Designing an antibody Fv against a NIPSNAP family protein

The target is a NIPSNAP family protein from Rhodobacterales.

Target sequence: MLTCIIQYQIAHHKRAQFQTYARMWGEAIPRNGAELRGYFAPHEGSATLGYGIYDIPSLAEYEAYRARLAQDPLARAAFDLARDEQLLIREDRTFLHRIDRA

Starting Fv, with heavy chain (HC) and light chain (LC) each numbered sequentially: VH: QVQLVQSGAEVKKPGSSVKVSCEASGVTLRNSHVSWVRQAPGQGLEWMGGIFVKFEYANYAQKFQGRVTITADGLTSTVYMELSRLRSEDTAVYFCARGADDDTRIFFELDIWGQGTMVTVSA VL: DIQMTQSPSSLSASVGDRVTITCRASQSIGDSLNWYQQKPGKAPSLLIFSANKLESGVPSRFSGSGSGTDFTLTISSLQPEDFATYYCQQDYRYTFTFGQGTKVEIK

Predicted complex (target, then binder):
């Protein structure tokens, strides 16, 4: 089981658009087979730092998940929103394994 | 019975605006993408824009950007299309149409169509 | 925008004929191609989605094929109720564009 953490640098004045983007991914991620942990927007501190976090069984499943996203109308619309609004300055994706509790 | 019912025909002057309504019955639009498609007399179909009702997120064809606004009332299952600065070439039948959905997925293929609303723009 | 080009723009056929209509996209759209039928004075109706999937209630004489840029709608044995205008449409990317239409007329 892997955890994917997406760190977003959100463009200034685009927080409302990020909320829409995050809500769309909130449906698209689970329907394409990943386990959504959540989306997180700036509250205090950084005004531009956001996160999307989900679990996926393996990198092989991640590749299959990406193929399903490419065919999902909602996921494609979310990608279009980010591009057309110039929503994201930066997007960093890191795959981590969970260290089990003792 | 599932259907989309649109508001009645309109005659408008150039430079004015028109607002067409599209109300669902027998189905909710909450989990749907709703498109507006127009057809000028003797012409083909032209996609104008659409809205993800749940997310209140609309996209418009470039040709109509700045003149068209699509809004929705998810509670009443009604979608609206407003076209401003009307010209004679905007004379057309305007259709609303639902993208298919099954409560877990939103699709773009238009499986339920309204009856159409004729908008005539003449001086 | 992705341009959708239908061929032919019109055709004449007799009841029982096999009819083939083609649609070409200006760039690859995978299988994100829908087909609609429209009769005079009526709203369009969905026939085929995802290039080759038949909408519920549509007769099995209708079929779709193709992927990428080249798509085909086939009516295996034309019936009197099939005389109409047919449109392809891509829903791969905004703006969701239609082909110009193909009118199928009685010979």
């Amino acid at each position: 089981m892997l955890t994917c953490i997406i760190q977003y640098q959100i463009a200034h004045h685009k927080r409302a658009q990020f909320q829409t983007y995050a809500r769309m991914w909130g449906e698209a991620i689970p329907r394409n087979g990943a386990e959504l942990r959540g989306y997180f927007a700036p509250h205090e501190g950084s005004a531009t730092l956001g996160y999307g976090i989900y679990d996926i069984p393996s990198l092989a499943e991640y590749e299959a998940y990406r193929a399903r996203l490419a065919q999902d109308p909602l996921a494609r619309a979310a990608f279009d929103l980010a591009r057309d609004e110039q929503l994201l300055i930066r997007e960093d994706r890191t795959f981590l394994h969970r260290i089990d509790r003792a | 019975q599932v259907q989309l019912v649109q508001s009645g025909a309109e005659v408008k002057k150039p430079g004015s605006s028109v607002k067409v309504s599209c109300e669902a019955s027998g189905v909710t639009l909450r989990n749907s993408h709703v498109s507006w498609v127009r057809q000028a007399p003797g012409q083909g179909l032209e996609w104008m824009g659409g809205i993800f009702v749940k997310f209140e997120y609309a996209n418009y064809a470039q040709k109509f950007q700045g003149r068209v606004t699509i809004t929705a009332d998810g509670l009443t299952s009604t979608v609206y299309m407003e076209l401003s600065r009307l010209r004679s070439e905007d004379t057309a039948v305007y259709f609303c149409a639902r993208g298919a959905d099954d409560d877990t997925r939103i699709f773009f293929e238009l499986d339920i169509w309204g009856q159409g609303t004729m908008v005539t723009v003449s001086a | 925008d992705i341009q959708m080009t239908q061929s032919p723009s019109s055709l004449s056929a007799s009841v029982g004929d096999r009819v083939t209509i083609t649609c070409r996209a200006s760039q690859s759209i995978g299988d994100s191609l829908n087909w609609y039928q429209q009769k005079p004075g009526k709203a369009p109706s969905l026939l085929i989605f995802s290039a080759n999937k038949l909408e519920s209630g549509v007769p099995s004489r209708f079929s779709g094929s193709g992927s990428g840029t080249d798509f085909t709608l086939t009516i295996s044995s034309l019936q009197p109720e099939d005389f109409a205008t047919y449109y392809c449409q891509q829903d791969y990317r905004y703006t969701f564009t239609f082909g110009q239409g193909t009118k199928v007329e009685i010979k």

All structures and binding effects here are computed predictions, so measurements could tell a different story.

Q: HC Ile106, in CDR-H3, only brushes the target's Arg31 and Pro73. What happens with methionine in place of Ile106?

A: Predicted affinity stays about the same, and the parent sequence, meaning the best design so far, keeps isoleucine. Methionine grazes the same two residues and target Glu27, while LC Tyr92 loses a backbone hydrogen bond to target Arg76. The longer, flexible side chain seems to find no firm seat.

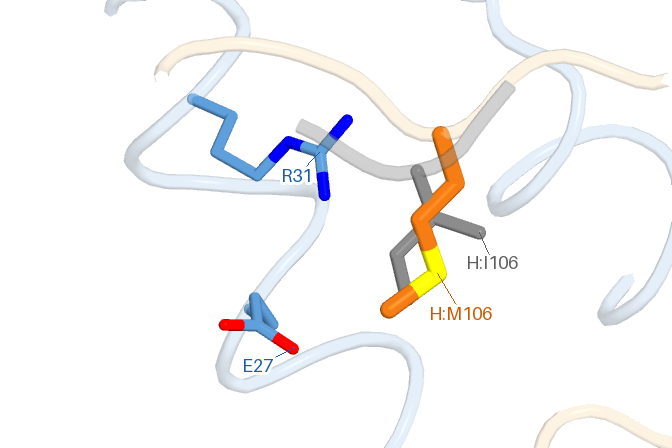
Methionine in place of HC Ile106 near Glu27 and Arg31, with the old side chain gray, the new one orange and target residues blue. Throughout, dashed lines are the polar contacts of just the one model drawn; the text goes by what most predictions agree on, which may be fewer bonds.

Q: Next door, HC Phe107 makes faint contact with target Pro73. How does leucine in place of Phe107 fare?

A: Predicted affinity rises, and this variant becomes the parent sequence. Leucine rests against Pro73. A smaller, branched side chain may fit beside the proline ring more easily than a rigid aromatic one.

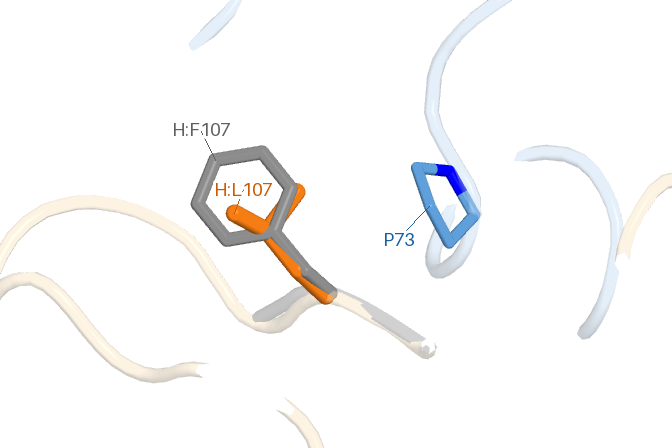
Leucine in place of HC Phe107, with target Pro73.

Q: LC Thr95, in CDR-L3, has no consistent contact with the target. What does lysine in place of Thr95 do?

A: The mutation is expected to help and is carried forward. Lysine just reaches target Asp84, while its neighbor LC Tyr94 gains packing against target Ala77 and a backbone hydrogen bond to target Asp80. HC Leu107 loses its close contact with Pro73. The benefit may come from a positive charge near an acidic patch, from a shift in how the loop sits, or both.

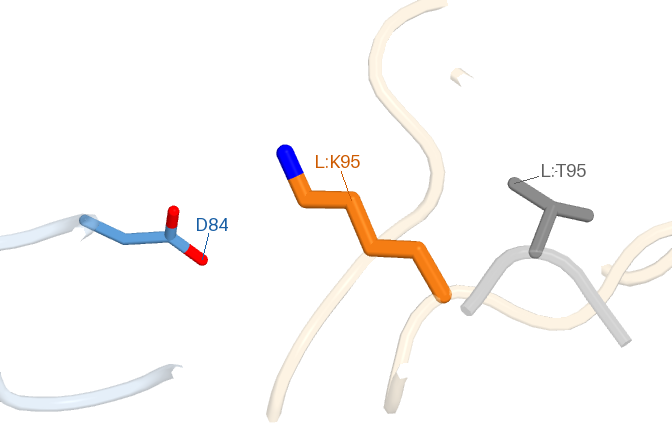
Lysine in place of LC Thr95, with target Asp84.

Q: HC Leu107 now only skims target Pro73. What follows from aspartate in place of Leu107?

A: Predicted binding is essentially unchanged, so leucine stays. Aspartate touches Pro73 just as lightly. Since a short, charged residue does about as well, leucine's earlier gain may owe more to removing the bulky phenyl ring than to hydrophobic packing.

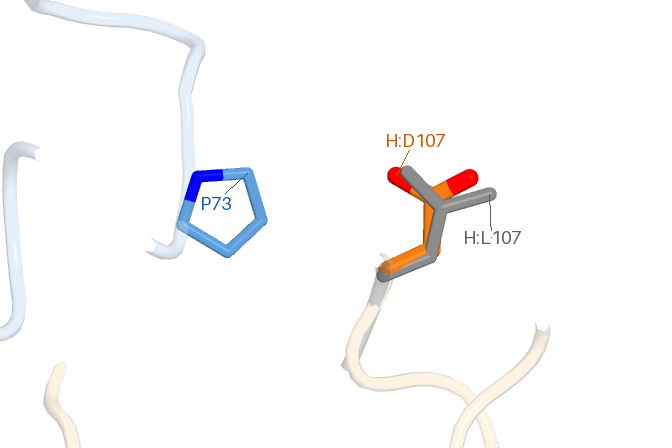
Aspartate in place of HC Leu107, with target Pro73.

Q: HC Phe108, in CDR-H3, lies against target Pro73, and LC Tyr94 holds its contacts with target Ala77 and Asp80. What about methionine in place of HC Phe108 together with phenylalanine in place of LC Tyr94?

A: Predicted affinity rises, and both mutations enter the parent sequence. Met108 still packs against Pro73, whereas Phe94 only grazes Ala77 and lacks the backbone hydrogen bond to Asp80. These contacts do not explain the gain, and this variant alone cannot assign it to either mutation.

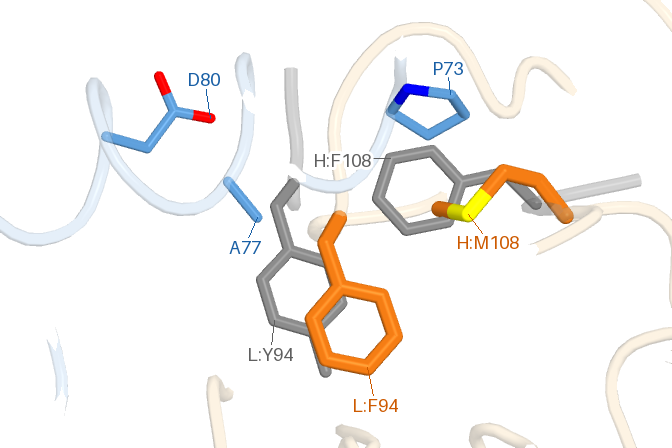
Methionine in place of HC Phe108 and phenylalanine in place of LC Tyr94, with target Pro73, Ala77 and Asp80.

Q: HC Arg105, in CDR-H3, lightly touches another positive residue, target Arg31. What is the effect of lysine in place of Arg105?

A: There is little predicted difference, and arginine is retained. Lysine forms a backbone hydrogen bond to Arg31, but it still sets one positive charge near another, which may limit any benefit.

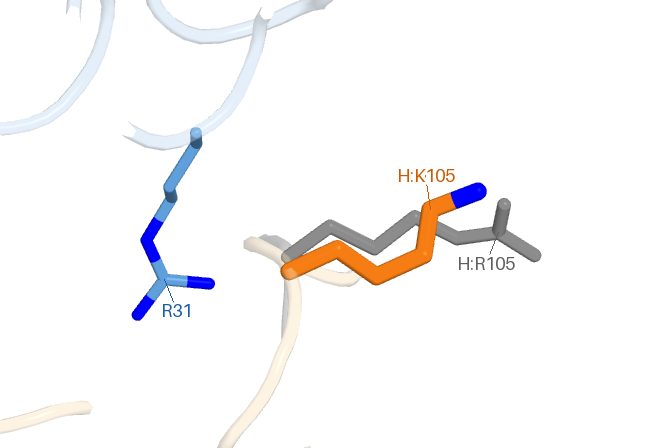
Lysine in place of HC Arg105, with target Arg31.

Q: HC Met108 sits against target Pro73. What happens with phenylalanine in place of Met108, restoring the original residue while LC Phe94 remains?

A: The reversal is expected to hurt, so methionine stays. Phenylalanine also packs against Pro73, so the difference may lie in the quality of the fit, with flexible methionine adapting better to the proline. This variant isolates position 108 and shows that methionine contributes in this background. Whether LC Phe94 adds anything remains open.

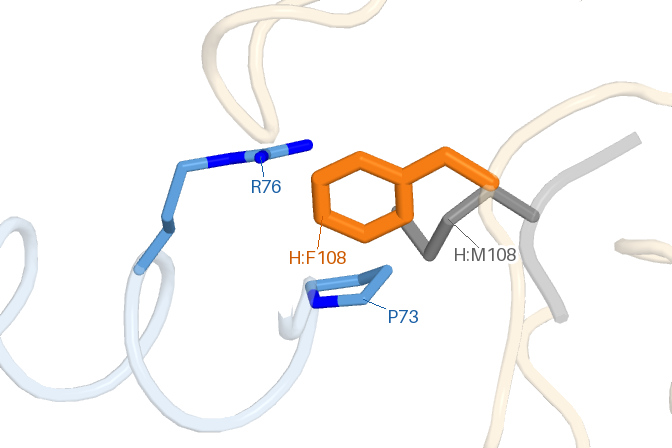
Phenylalanine in place of HC Met108, with target Pro73 and Arg76.

Q: HC Phe52, in CDR-H2, presses against target Leu74 and Ala77, while HC Asp102, in CDR-H3, makes no lasting target contact. How does a variant with leucine in place of Phe52 and isoleucine in place of Asp102 compare?

A: Predicted affinity holds about level, and neither mutation is kept. Leu52 makes only glancing contact with target Met24, Leu74 and Ala77, and Ile102 does not engage the target. A smaller hydrophobic residue seems tolerable at 52, although the two mutations could be offsetting each other.

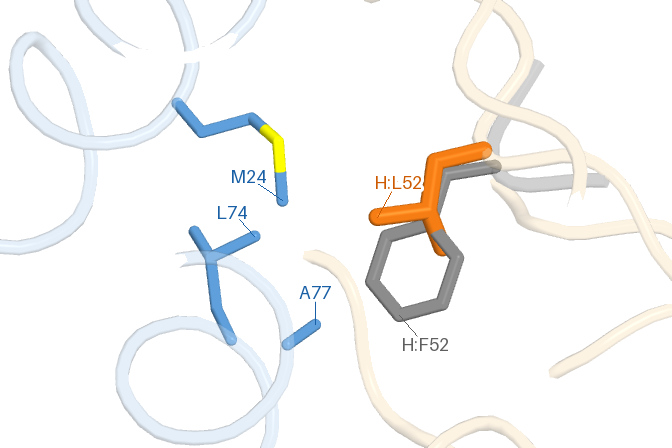
Leucine in place of HC Phe52, with target Met24, Leu74 and Ala77.

Q: HC Asp103, also in CDR-H3, has no regular partner on the target. What does asparagine in place of Asp103 do?

A: The mutation is expected to be neutral, and the parent sequence stands. Asparagine removes the charge, keeps nearly the same shape and likewise finds no partner. The charge here probably matters little to the interface.

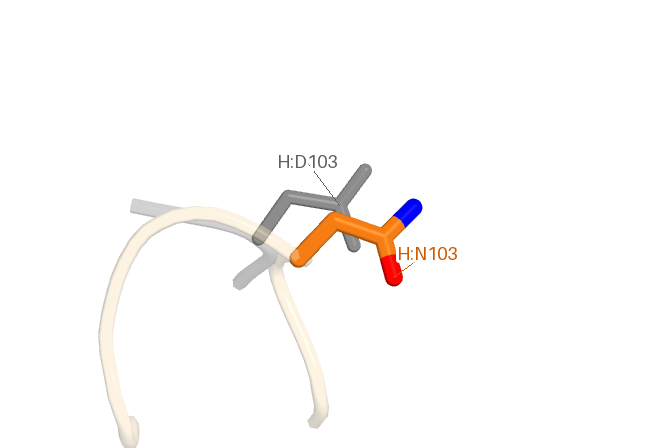
Asparagine in place of HC Asp103, with no target residue near enough to be shown.

Q: In the current parent sequence, HC Ile106 nestles against target Leu74. What comes of alanine in place of Ile106?

A: Predicted affinity hardly moves, and isoleucine remains. Alanine gives up the Leu74 packing and only brushes target Arg31 and Pro73. With both methionine and alanine making little difference, this side chain appears to contribute little, even when it touches the target.

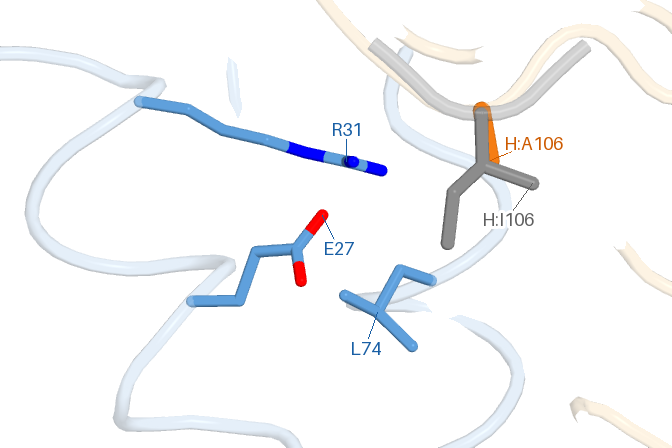
Alanine in place of HC Ile106, with target Glu27, Arg31 and Leu74.

Q: HC Tyr57, in CDR-H2, lies across target Thr20, Met24 and Leu81. How does isoleucine in place of Tyr57 fare?

A: Predicted affinity falls sharply, and the variant is dropped. No reliable bound arrangement emerges, so its contacts cannot be described. Tyrosine's flat ring spans residues from two helical stretches of the target, and a shorter, branched side chain probably cannot bridge them, despite being hydrophobic.

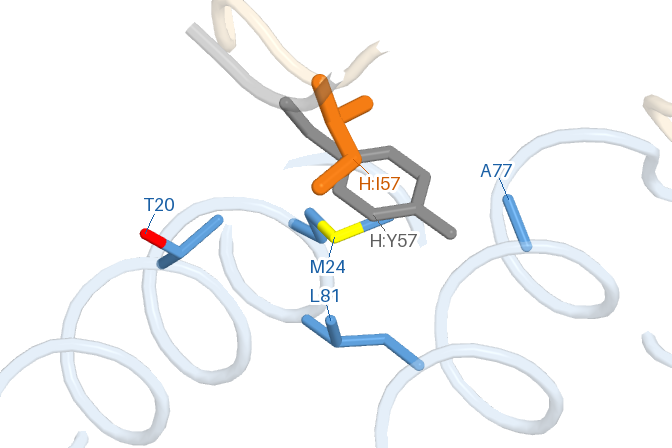
Isoleucine in place of HC Tyr57, with target Thr20, Met24, Ala77 and Leu81.

Q: Starting again from HC Tyr57 on target Thr20, Met24 and Leu81, what about tryptophan in place of Tyr57?

A: This is also expected to hurt, though less severely, and tyrosine is kept. Tryptophan retains those contacts and adds target Ala77 and Asp80. HC Asn59 gains a hydrogen bond to target Asp84, and LC Phe94 a backbone hydrogen bond to Asp80. However, HC Phe52 loses its packing against target Leu74, and LC Tyr92 its backbone hydrogen bond to target Arg76. The larger ring may shift the antibody out of its better fit, so added contacts need not mean stronger predicted binding.

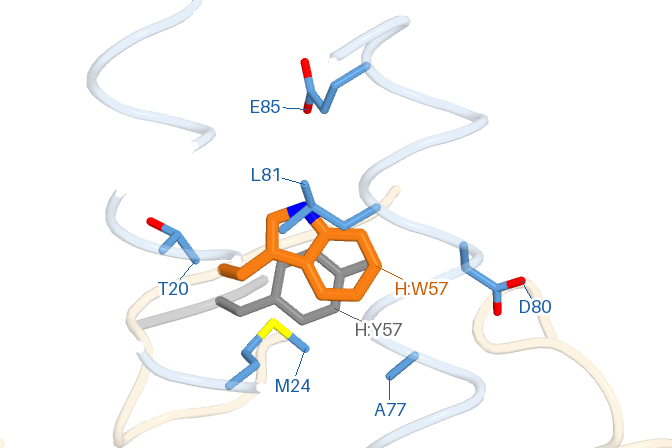
Tryptophan in place of HC Tyr57, with target Thr20, Met24, Ala77, Asp80, Leu81 and Glu85.

Q: In the same loop, HC Phe52 meets target Leu74 and Ala77, and HC Phe55 is tucked against target Arg23, Met24, Glu27 and Leu74. What happens with lysine in place of Phe52 and leucine in place of Phe55?

A: Predicted affinity falls steeply, and both phenylalanines stay. The modelled complex is too uncertain to read contacts from. Lysine would bring a charge onto a nonpolar patch, and leucine would cover less surface than the ring at 55. Leucine seemed tolerable at 52, so losing that ring is a less likely cause than the new charge or the change at 55, but this variant cannot separate them.

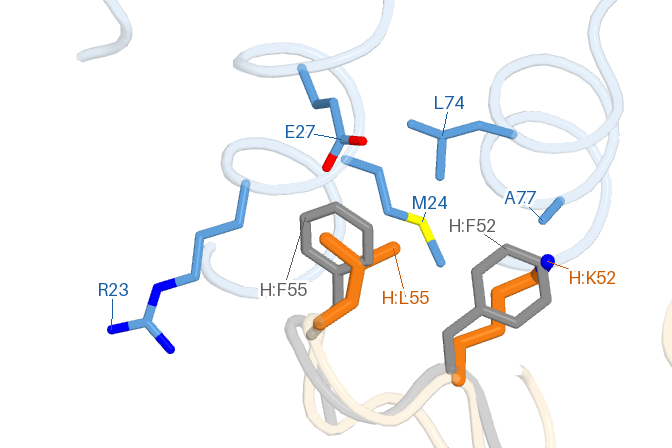
Lysine in place of HC Phe52 and leucine in place of HC Phe55, with target Arg23, Met24, Glu27, Leu74 and Ala77.

Q: LC Tyr92, in CDR-L3, leans on target Arg76 and makes a backbone hydrogen bond to it. What does glutamate in place of Tyr92 do?

A: The predicted result is about even, so tyrosine is retained. Glutamate keeps the hydrogen bond and trades the packing for a salt bridge with Arg76, while HC Tyr57 picks up contact with target Ala77. The charge pair may simply repay the lost packing and the cost of drawing charged groups out of water.

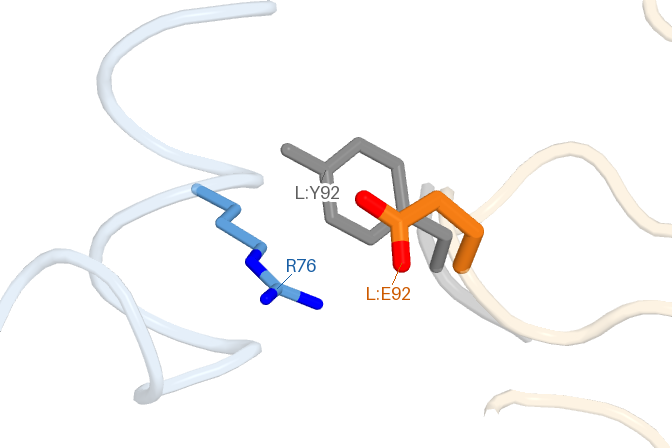
Glutamate in place of LC Tyr92, with target Arg76.

Q: Neither HC Asp103 nor LC Asp31, in CDR-L1, keeps up contact with the target. What follows from asparagine in place of HC Asp103 combined with serine in place of LC Asp31?

A: Predicted affinity is much the same, and the parent sequence is unchanged. Neither new residue engages the target, which probably explains why removing two negative charges has so little effect.

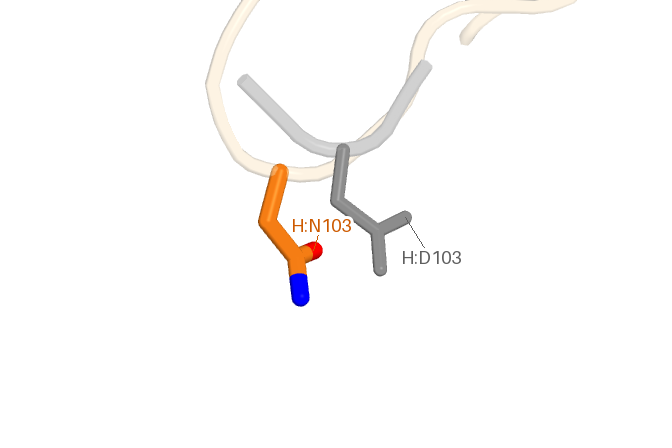
Asparagine in place of HC Asp103, with no target residue close enough to draw.

The best design overall carries leucine in place of HC Phe107, methionine in place of HC Phe108, phenylalanine in place of LC Tyr94 and lysine in place of LC Thr95. It is predicted to bind far better than the starting Fv, with moderate confidence in the modelled interface.

Final sequence: VH: QVQLVQSGAEVKKPGSSVKVSCEASGVTLRNSHVSWVRQAPGQGLEWMGGIFVKFEYANYAQKFQGRVTITADGLTSTVYMELSRLRSEDTAVYFCARGADDDTRILMELDIWGQGTMVTVSA VL: DIQMTQSPSSLSASVGDRVTITCRASQSIGDSLNWYQQKPGKAPSLLIFSANKLESGVPSRFSGSGSGTDFTLTISSLQPEDFATYYCQQDYRFKFTFGQGTKVEIK

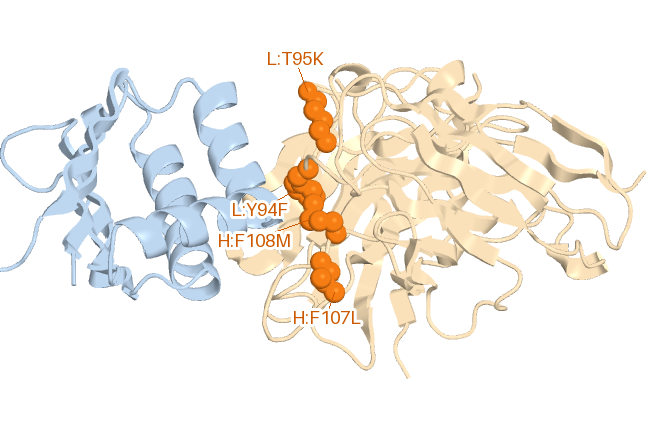
The whole final complex, with the target pale blue, the binder pale orange and side chains that differ from the start as orange spheres.

On this helical site, the predictions favor a hydrophobic, aromatic CDR-H2. HC Tyr57 covers target Thr20, Met24 and Leu81, and is preferred to both isoleucine and tryptophan. HC Phe52 and Phe55 cover the adjoining surface around target Met24, Leu74 and Ala77, though leucine may serve at 52. Polar contacts, untested by direct mutation, accompany this core: HC Lys54 forms a salt bridge with target Glu27, and LC Arg93 forms one with target Asp80 despite lying near target Arg83. LC position 92 holds target Arg76 about equally well in the predictions with tyrosine or glutamate.

Near target Pro73, the predictions favor flexible methionine at HC 108 and something smaller than phenylalanine at HC 107. Near target Asp84, they favor lysine at LC 95. They offer little reward for the changes tried at HC 102, 103, 105 and 106 or LC 31. What they most disfavor is replacing the HC Tyr57 ring with a shorter, branched side chain, or combining a positive charge at HC 52 with loss of the ring at HC 55.